Substitutions in a minibinder against ribosomal protein uL6

The target is large ribosomal subunit protein uL6.

Target sequence: MSRIGKLAIKIPDKVKVTAQPGLVNVEGPKGKVAQKLDREMKVTVENGQVRVDRPNDSRRSRELHGLTRTLVANMIHGVTQGFSRSLDIAGVGYKAELKGKEIHLALGFSHPVVYPLPEGVTAEYDAKGNRLTVKGADKHRIGLVAAEIRKLRPPEPYKGKGIKYAEETIRRKQGKTGAA

Starting binder sequence: SELFRLYFELQKAFLKLEEAVRRFFREYGGDDPEARRLLRRIERLFDRIAEAAYREYRRLKREEEEEEQ

All structures and binding changes described here are computer predictions, not experimental observations.

Design 1. Q: Is A50Q, in binder helix 2, predicted to improve recognition of the target? A: No, predicted recognition worsens. Neither the alanine nor the larger, polar glutamine version settles into a reliable position on the target, so contacts cannot explain the difference. The starting binder remains the template, the best design so far, on which the next substitution is made.

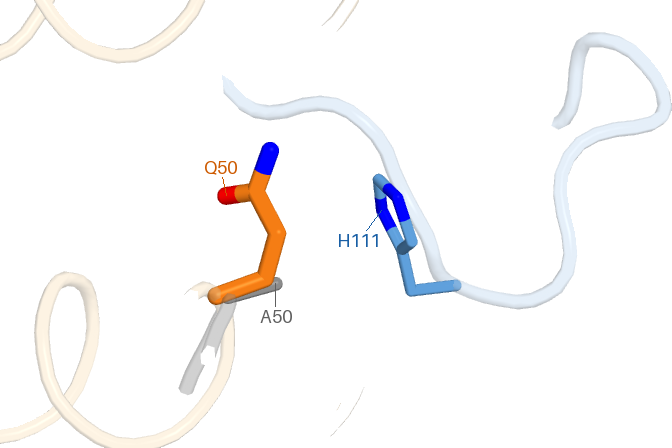
A50Q beside target H111, with the old side chain in gray, the new one in orange and target residues in blue. Throughout, dashed lines are the polar contacts of just the one model drawn; the text counts only contacts that most of the models share.

Design 2. Q: Is modelled binding better after R22N, in helix 1, or not? A: Not better; it is worse. A long, positive side chain becomes short and neutral, but the binder's placement is uncertain both before and after. The template keeps R22.

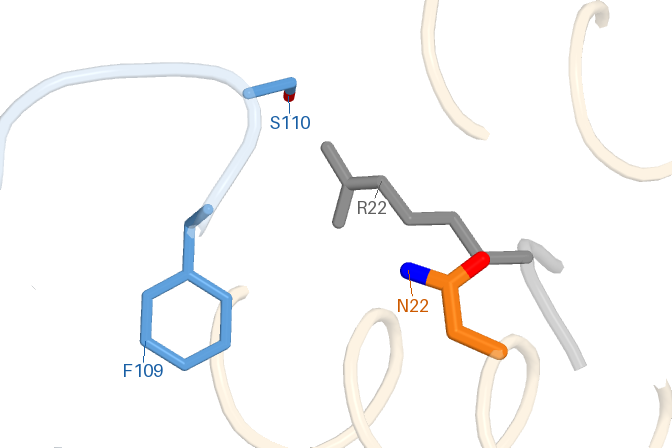
R22N with target F109 and S110.

Design 3. Q: Would the binder be expected to bind better or worse after R22M? A: Worse, apparently. Methionine retains much of arginine's length without its charge, and again no dependable binding arrangement emerges to explain the result. The template is unchanged.

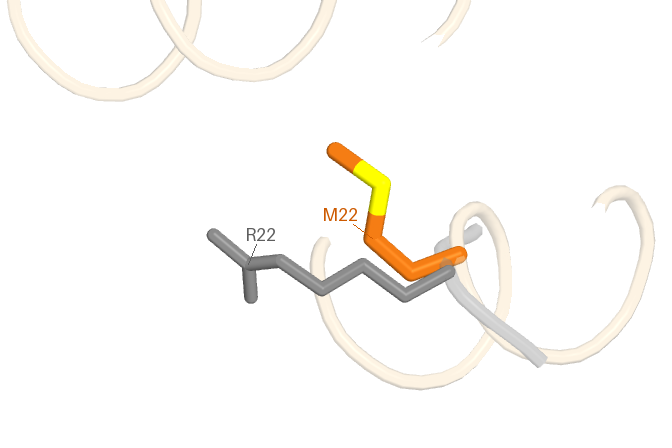
R22M, with no target residue near enough to be drawn.

Design 4. Q: Does F46I, in helix 2, reduce the binder's predicted hold on the target? A: No, the predicted hold becomes far firmer. The binder now has a well-defined placement, with I46 resting against target F109. The smaller, branched side chain may let the helices seat themselves where phenylalanine's ring does not, although there are no reliable earlier contacts for comparison. F46I enters the template.

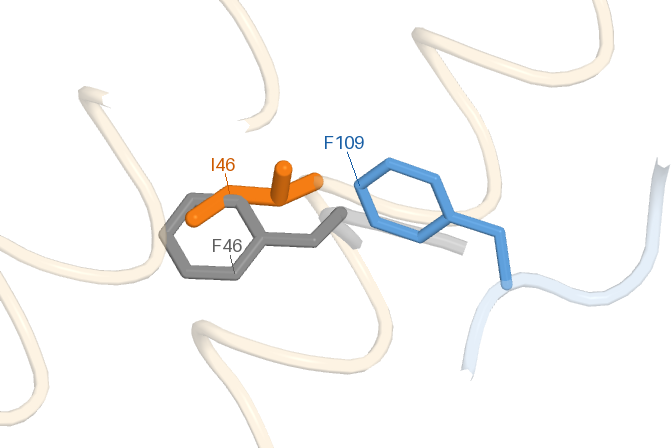
F46I with target F109.

Design 5. Q: What is the predicted consequence of L15I in helix 1 and R36E in helix 2 for target engagement? A: Probably much weaker engagement. In the template, L15 lies against hydrophobic target residues F109, V113 and L152, while R36 only grazes target A180. With both substitutions, the binder loses its defined placement. Either the reshaped side chain at 15 or the charge reversal at 36 could be responsible. Neither is kept.

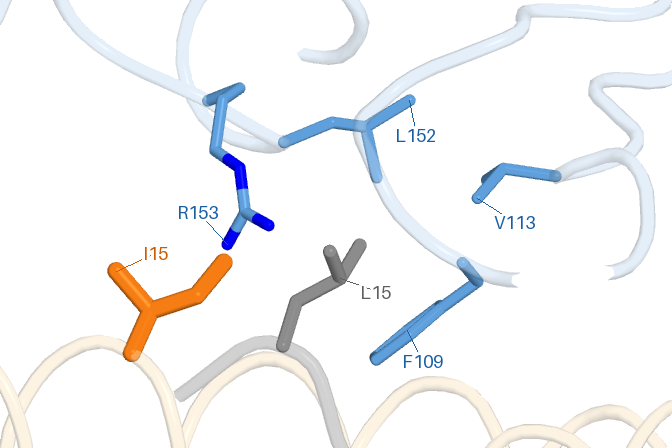
L15I with target F109, V113, L152 and R153.

Design 6. Q: Do F8W in helix 1 and D47K in helix 2 weaken computed binding? A: No, they strengthen it. F8 contacts target Y115 and L152; the larger tryptophan keeps these and adds target V113 and E148. K47 still touches target S110 but gives up the aspartate's hydrogen bonds to it and its contact with target F109. The binder shifts: Y7 gains target V114 and P116, and E18 gains a hydrogen bond to the target S110 backbone, while F4, F14 and L15 lose some packing. Broader coverage by tryptophan is a plausible benefit, but neither substitution is tested alone. Both join the template.

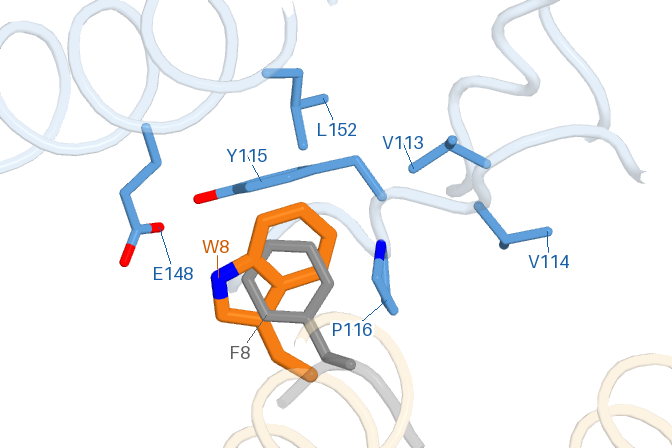
F8W with target V113, Y115, E148 and L152.

Design 7. Q: Does F4I, in helix 1, confer improved recognition in the model? A: No, modelled recognition worsens sharply. Both side chains touch target P116, so that contact does not explain the loss. The binder moves, however: W8 leaves target V113 and E148 for P116, Y7 loses P116, and binder E51 and Y54 reach target S110 and H111 respectively. This rearrangement may be the cost. The template keeps F4.

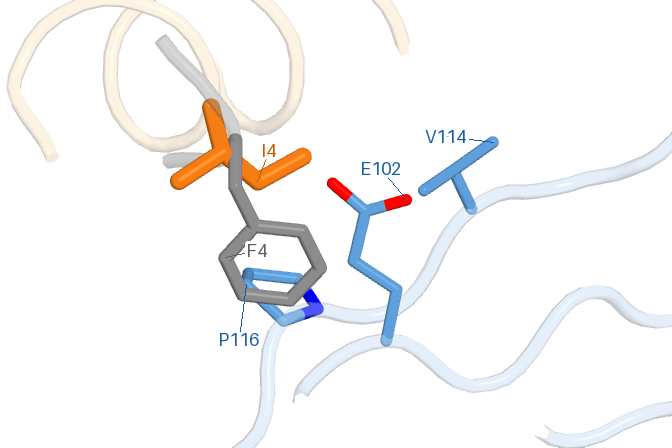
F4I with target E102, V114 and P116.

Design 8. Q: Is predicted binding better after L15F in helix 1 and I46V in helix 2, or not? A: No, it is much worse. F15 retains target F109 but trades V113 for L152 and R153. I46 by now only brushes target S110 and H111, and the shorter valine brushes just S110. Binder K47 also loses S110, and R22 moves away from the like-charged target R153. The ring may be too bulky at 15, or valine too small at 46; the pair cannot distinguish these. The template stands.

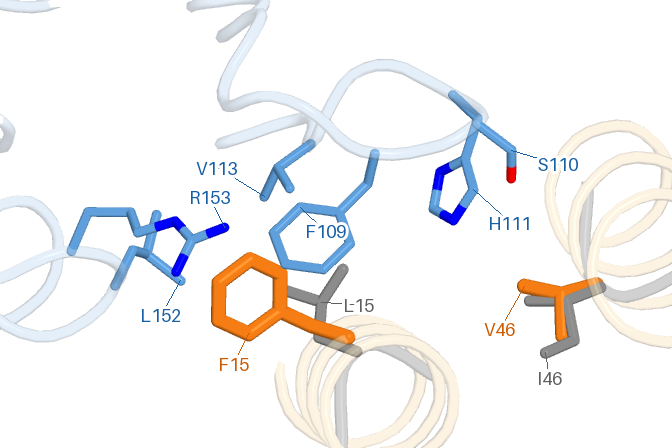
L15F and I46V with target F109, S110, H111, V113, L152 and R153.

Design 9. Q: Should the binder bind better or worse after I46V and A50E, both in helix 2? A: Far worse, by prediction. V46 again loses the light touch on target H111, while E50 lies against H111 as alanine does. A larger, charged residue may fit poorly there. Yet I46V is common to this design and the previous one, so it is also suspect, perhaps for loosening the binder's own packing. Both substitutions are dropped.

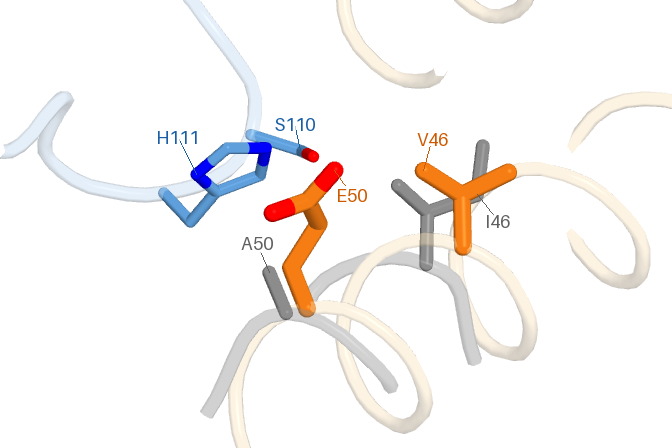
I46V and A50E with target S110 and H111.

Design 10. Q: Does Y7F, in helix 1, loosen the modelled hold on the target? A: No, the modelled hold is about the same. Either ring lies against target V114 and P116, which suggests that the ring supplies the contact and tyrosine's hydroxyl adds little. With no clear gain, the template keeps Y7.

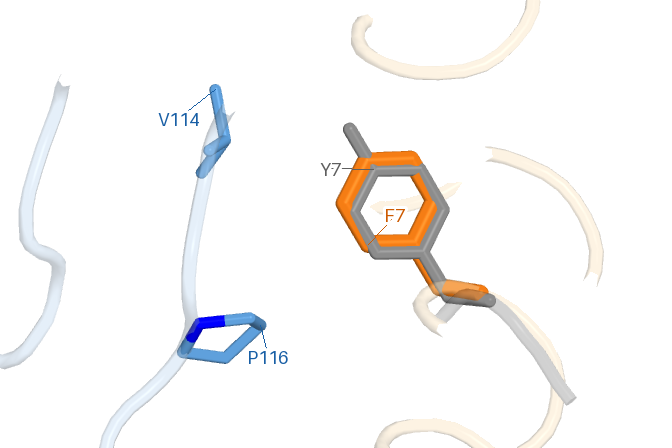
Y7F with target V114 and P116.

Design 11. Q: What does the model predict for target engagement after E66A, near the end of helix 2? A: Probably no real change. Neither glutamate nor alanine makes lasting contact with the target, so this charge appears dispensable. The template stays as it is.

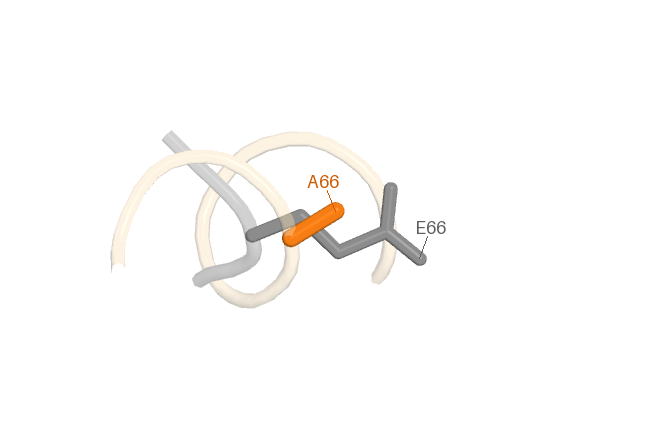
E66A, with no target residue within drawing range.

Design 12. Q: Do F4Q in helix 1 and E68A at the end of helix 2 weaken predicted binding? A: No, they strengthen it. Q4 touches target P116 just as F4 does, and position 68 stays clear of the target in both versions. The contacts therefore do not explain the gain, and neither substitution can take sole credit. Position 4 evidently does not need an aromatic ring. Both are carried into the template.

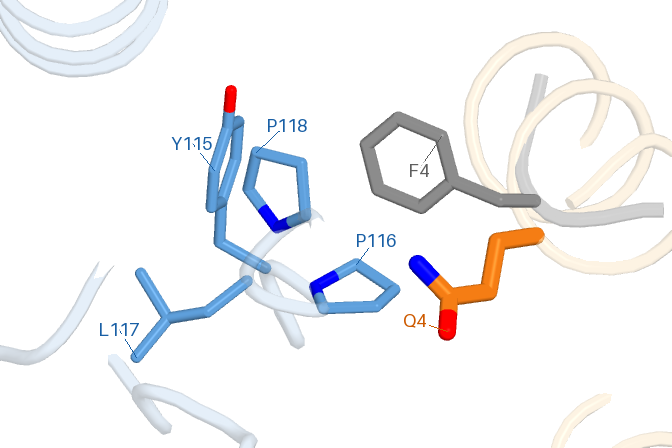
F4Q with target Y115, P116, L117 and P118.

Design 13. Q: Are Q4M and E18K, both in helix 1, expected to improve recognition? A: No, expected recognition worsens. M4 keeps target P116 and adds K101 and E102. However, E18 lies against target F109 and S110 and hydrogen bonds to both the backbone and side chain of S110, whereas K18 merely skims F109. Lysine cannot accept hydrogen bonds as glutamate does, which may account for the loss. The binder also shifts: W8 and L15 leave target V113, W8 takes over P116 from Y7, and E51 bonds to S110. Neither substitution is retained.

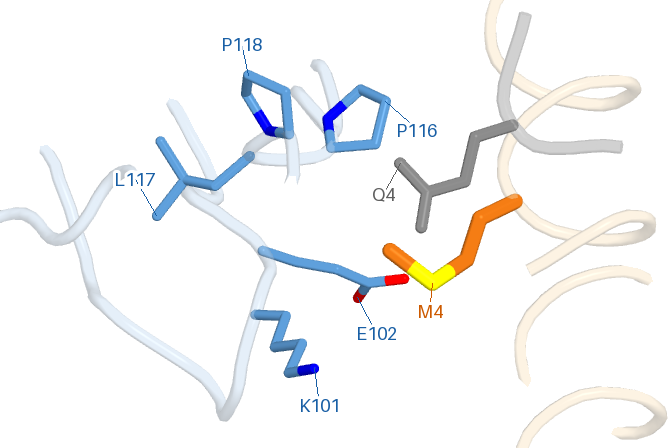
Q4M with target K101, E102 and P116.

Design 14. Q: Is computed binding better after L15V, in helix 1, or not? A: Not better; essentially unchanged. Valine preserves leucine's contacts with target F109 and V113, although binder Q11 loses its packing against target V114. A smaller aliphatic residue seems sufficient, and branching near the backbone is tolerated, so such branching alone is an unconvincing explanation for design 5. The template keeps L15.

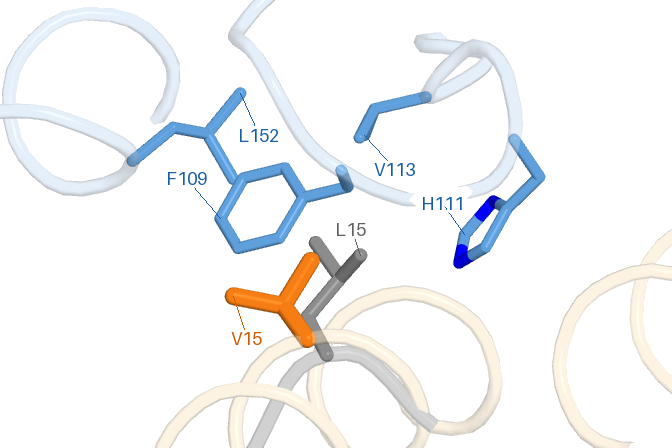
L15V with target F109, H111, V113 and L152.

Design 15. Q: Would predicted binding be better or worse after Y7F in helix 1 and K47A in helix 2? A: Neither; it should be similar. F7 again covers target V114 and P116, and A47 touches target S110 as lysine does. Since Y7F alone makes little difference, lysine's length and charge appear unnecessary at 47. The template is unchanged.

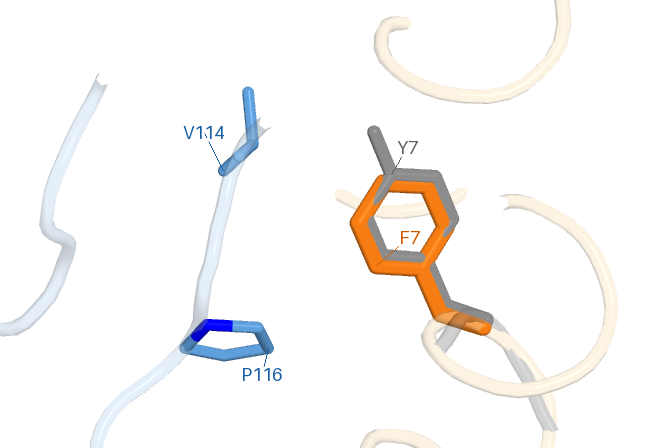
Y7F with target V114 and P116.

Design 16. Q: Do F14S and E18Y, both in helix 1, reduce the computed hold on the target? A: Yes, the computed hold is greatly reduced. F14's faint contact with target H111 disappears, as do E18's packing against target F109 and S110 and its hydrogen bonds to S110. The binder slides much as in design 13, with W8 and L15 leaving target V113 and Y7 leaving P116, though Q4 gains a hydrogen bond to target E102. Both designs point to the value of E18, but neither isolates it, and removing F14's ring could also disturb the binder's fold. Both substitutions are discarded.

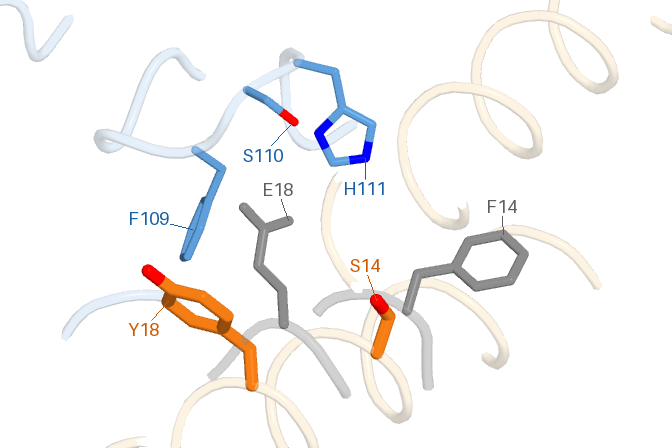
F14S and E18Y with target F109, S110 and H111.

Design 17. Q: What is the expected effect on engagement of Q11S and K12V, both in helix 1? A: Probably far weaker engagement. Q11 lies along target V113 and V114 and hydrogen bonds to the V114 backbone; the short serine keeps the bond but loses the packing. V12 reaches target L152, where K12 has no persistent contact. Elsewhere, W8 replaces Y7 on target P116, Y54 bonds to target H104, and binder E43 loses its backbone hydrogen bond to target S110. Glutamine's length may matter, and both new residues are poorer helix formers. The template keeps Q11 and K12.

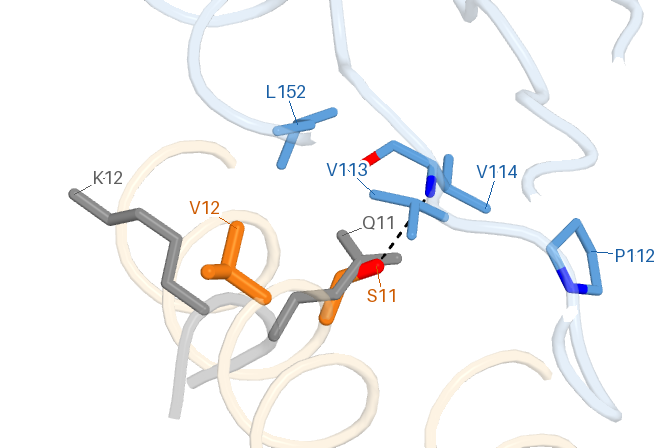
Q11S and K12V with target P112, V113, V114 and L152.

Design 18. Q: Do E19Q in helix 1 and Y54R in helix 2 weaken modelled binding? A: Yes, modelled binding falls steeply. Q19 stays against target F109 but, being neutral, loses glutamate's salt bridge to target R153. Y54 hydrogen bonds to target E102 and rests on E102, H104 and V114. R54 forms a salt bridge with E102 and a hydrogen bond with H104, but packs only against V114. Binder Y7 also loses V114, while K47 gains target H111. The new interactions apparently cannot make up for the lost salt bridge, the lost ring, or both. Neither substitution is adopted.

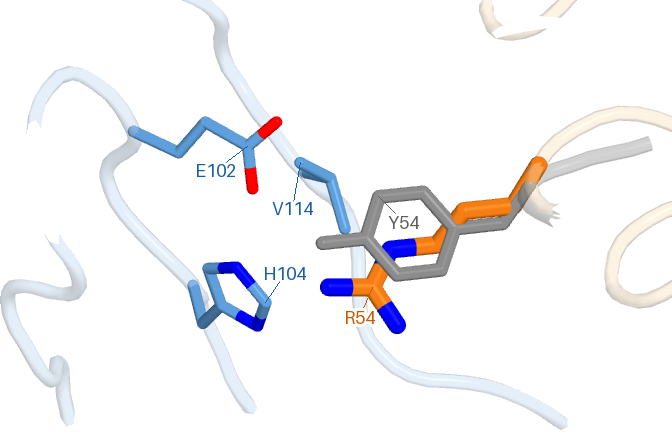
Y54R with target E102, H104 and V114.

The best design overall is design 12, which carries F4Q, F8W, F46I, D47K and E68A. It is predicted to bind far better than the starting binder, with a confidently modelled interface.

Final binder sequence: SELQRLYWELQKAFLKLEEAVRRFFREYGGDDPEARRLLRRIERLIKRIAEAAYREYRRLKREEEEEAQ

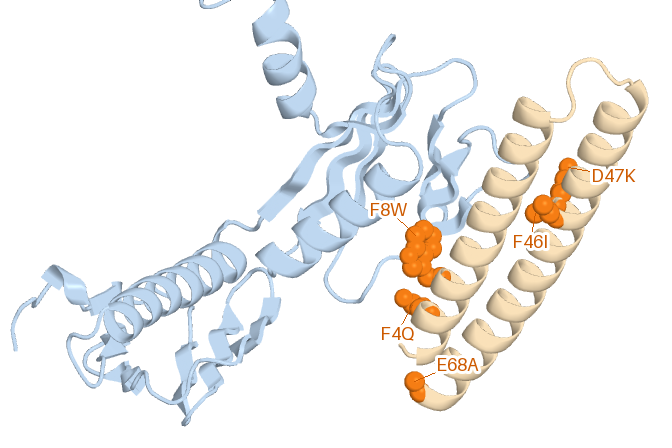
The final complex, with the target in pale blue, the binder in pale orange and side chains that differ from the start as orange spheres.

The predictions favor a binder whose first helix covers the target's largely hydrophobic stretch from F109 to P116. That means an aromatic ring at binder position 7 over target V114 and P116, tryptophan at 8 against target V113, Y115 and L152, and leucine or valine at 15 against target F109 and V113. Glutamine suits position 4 beside target P116, and position 11, where it combines packing with a hydrogen bond to the target V114 backbone.

Polar contacts surround this patch in the favored model. Binder E18 and the backbone of E43 hydrogen bond to target S110, E19 pairs with target R153, and R22 bonds to the target G108 backbone despite lying near R153. In helix 2, Y54 and R58 engage target E102, Y57 rests on target P116, and the small A50 sits against target H111. Isoleucine is favored at 46 despite little direct contact, while position 47 accepts lysine or alanine.

The predictions argue against isoleucine at 4 and against substitutions that move W8 off target V113 and pull Y7 away from target P116. They also discourage valine at 46, a ring at 15, larger polar residues at 50, and replacing Q11, E18, E19 or Y54, though nearly all of that evidence comes from paired substitutions.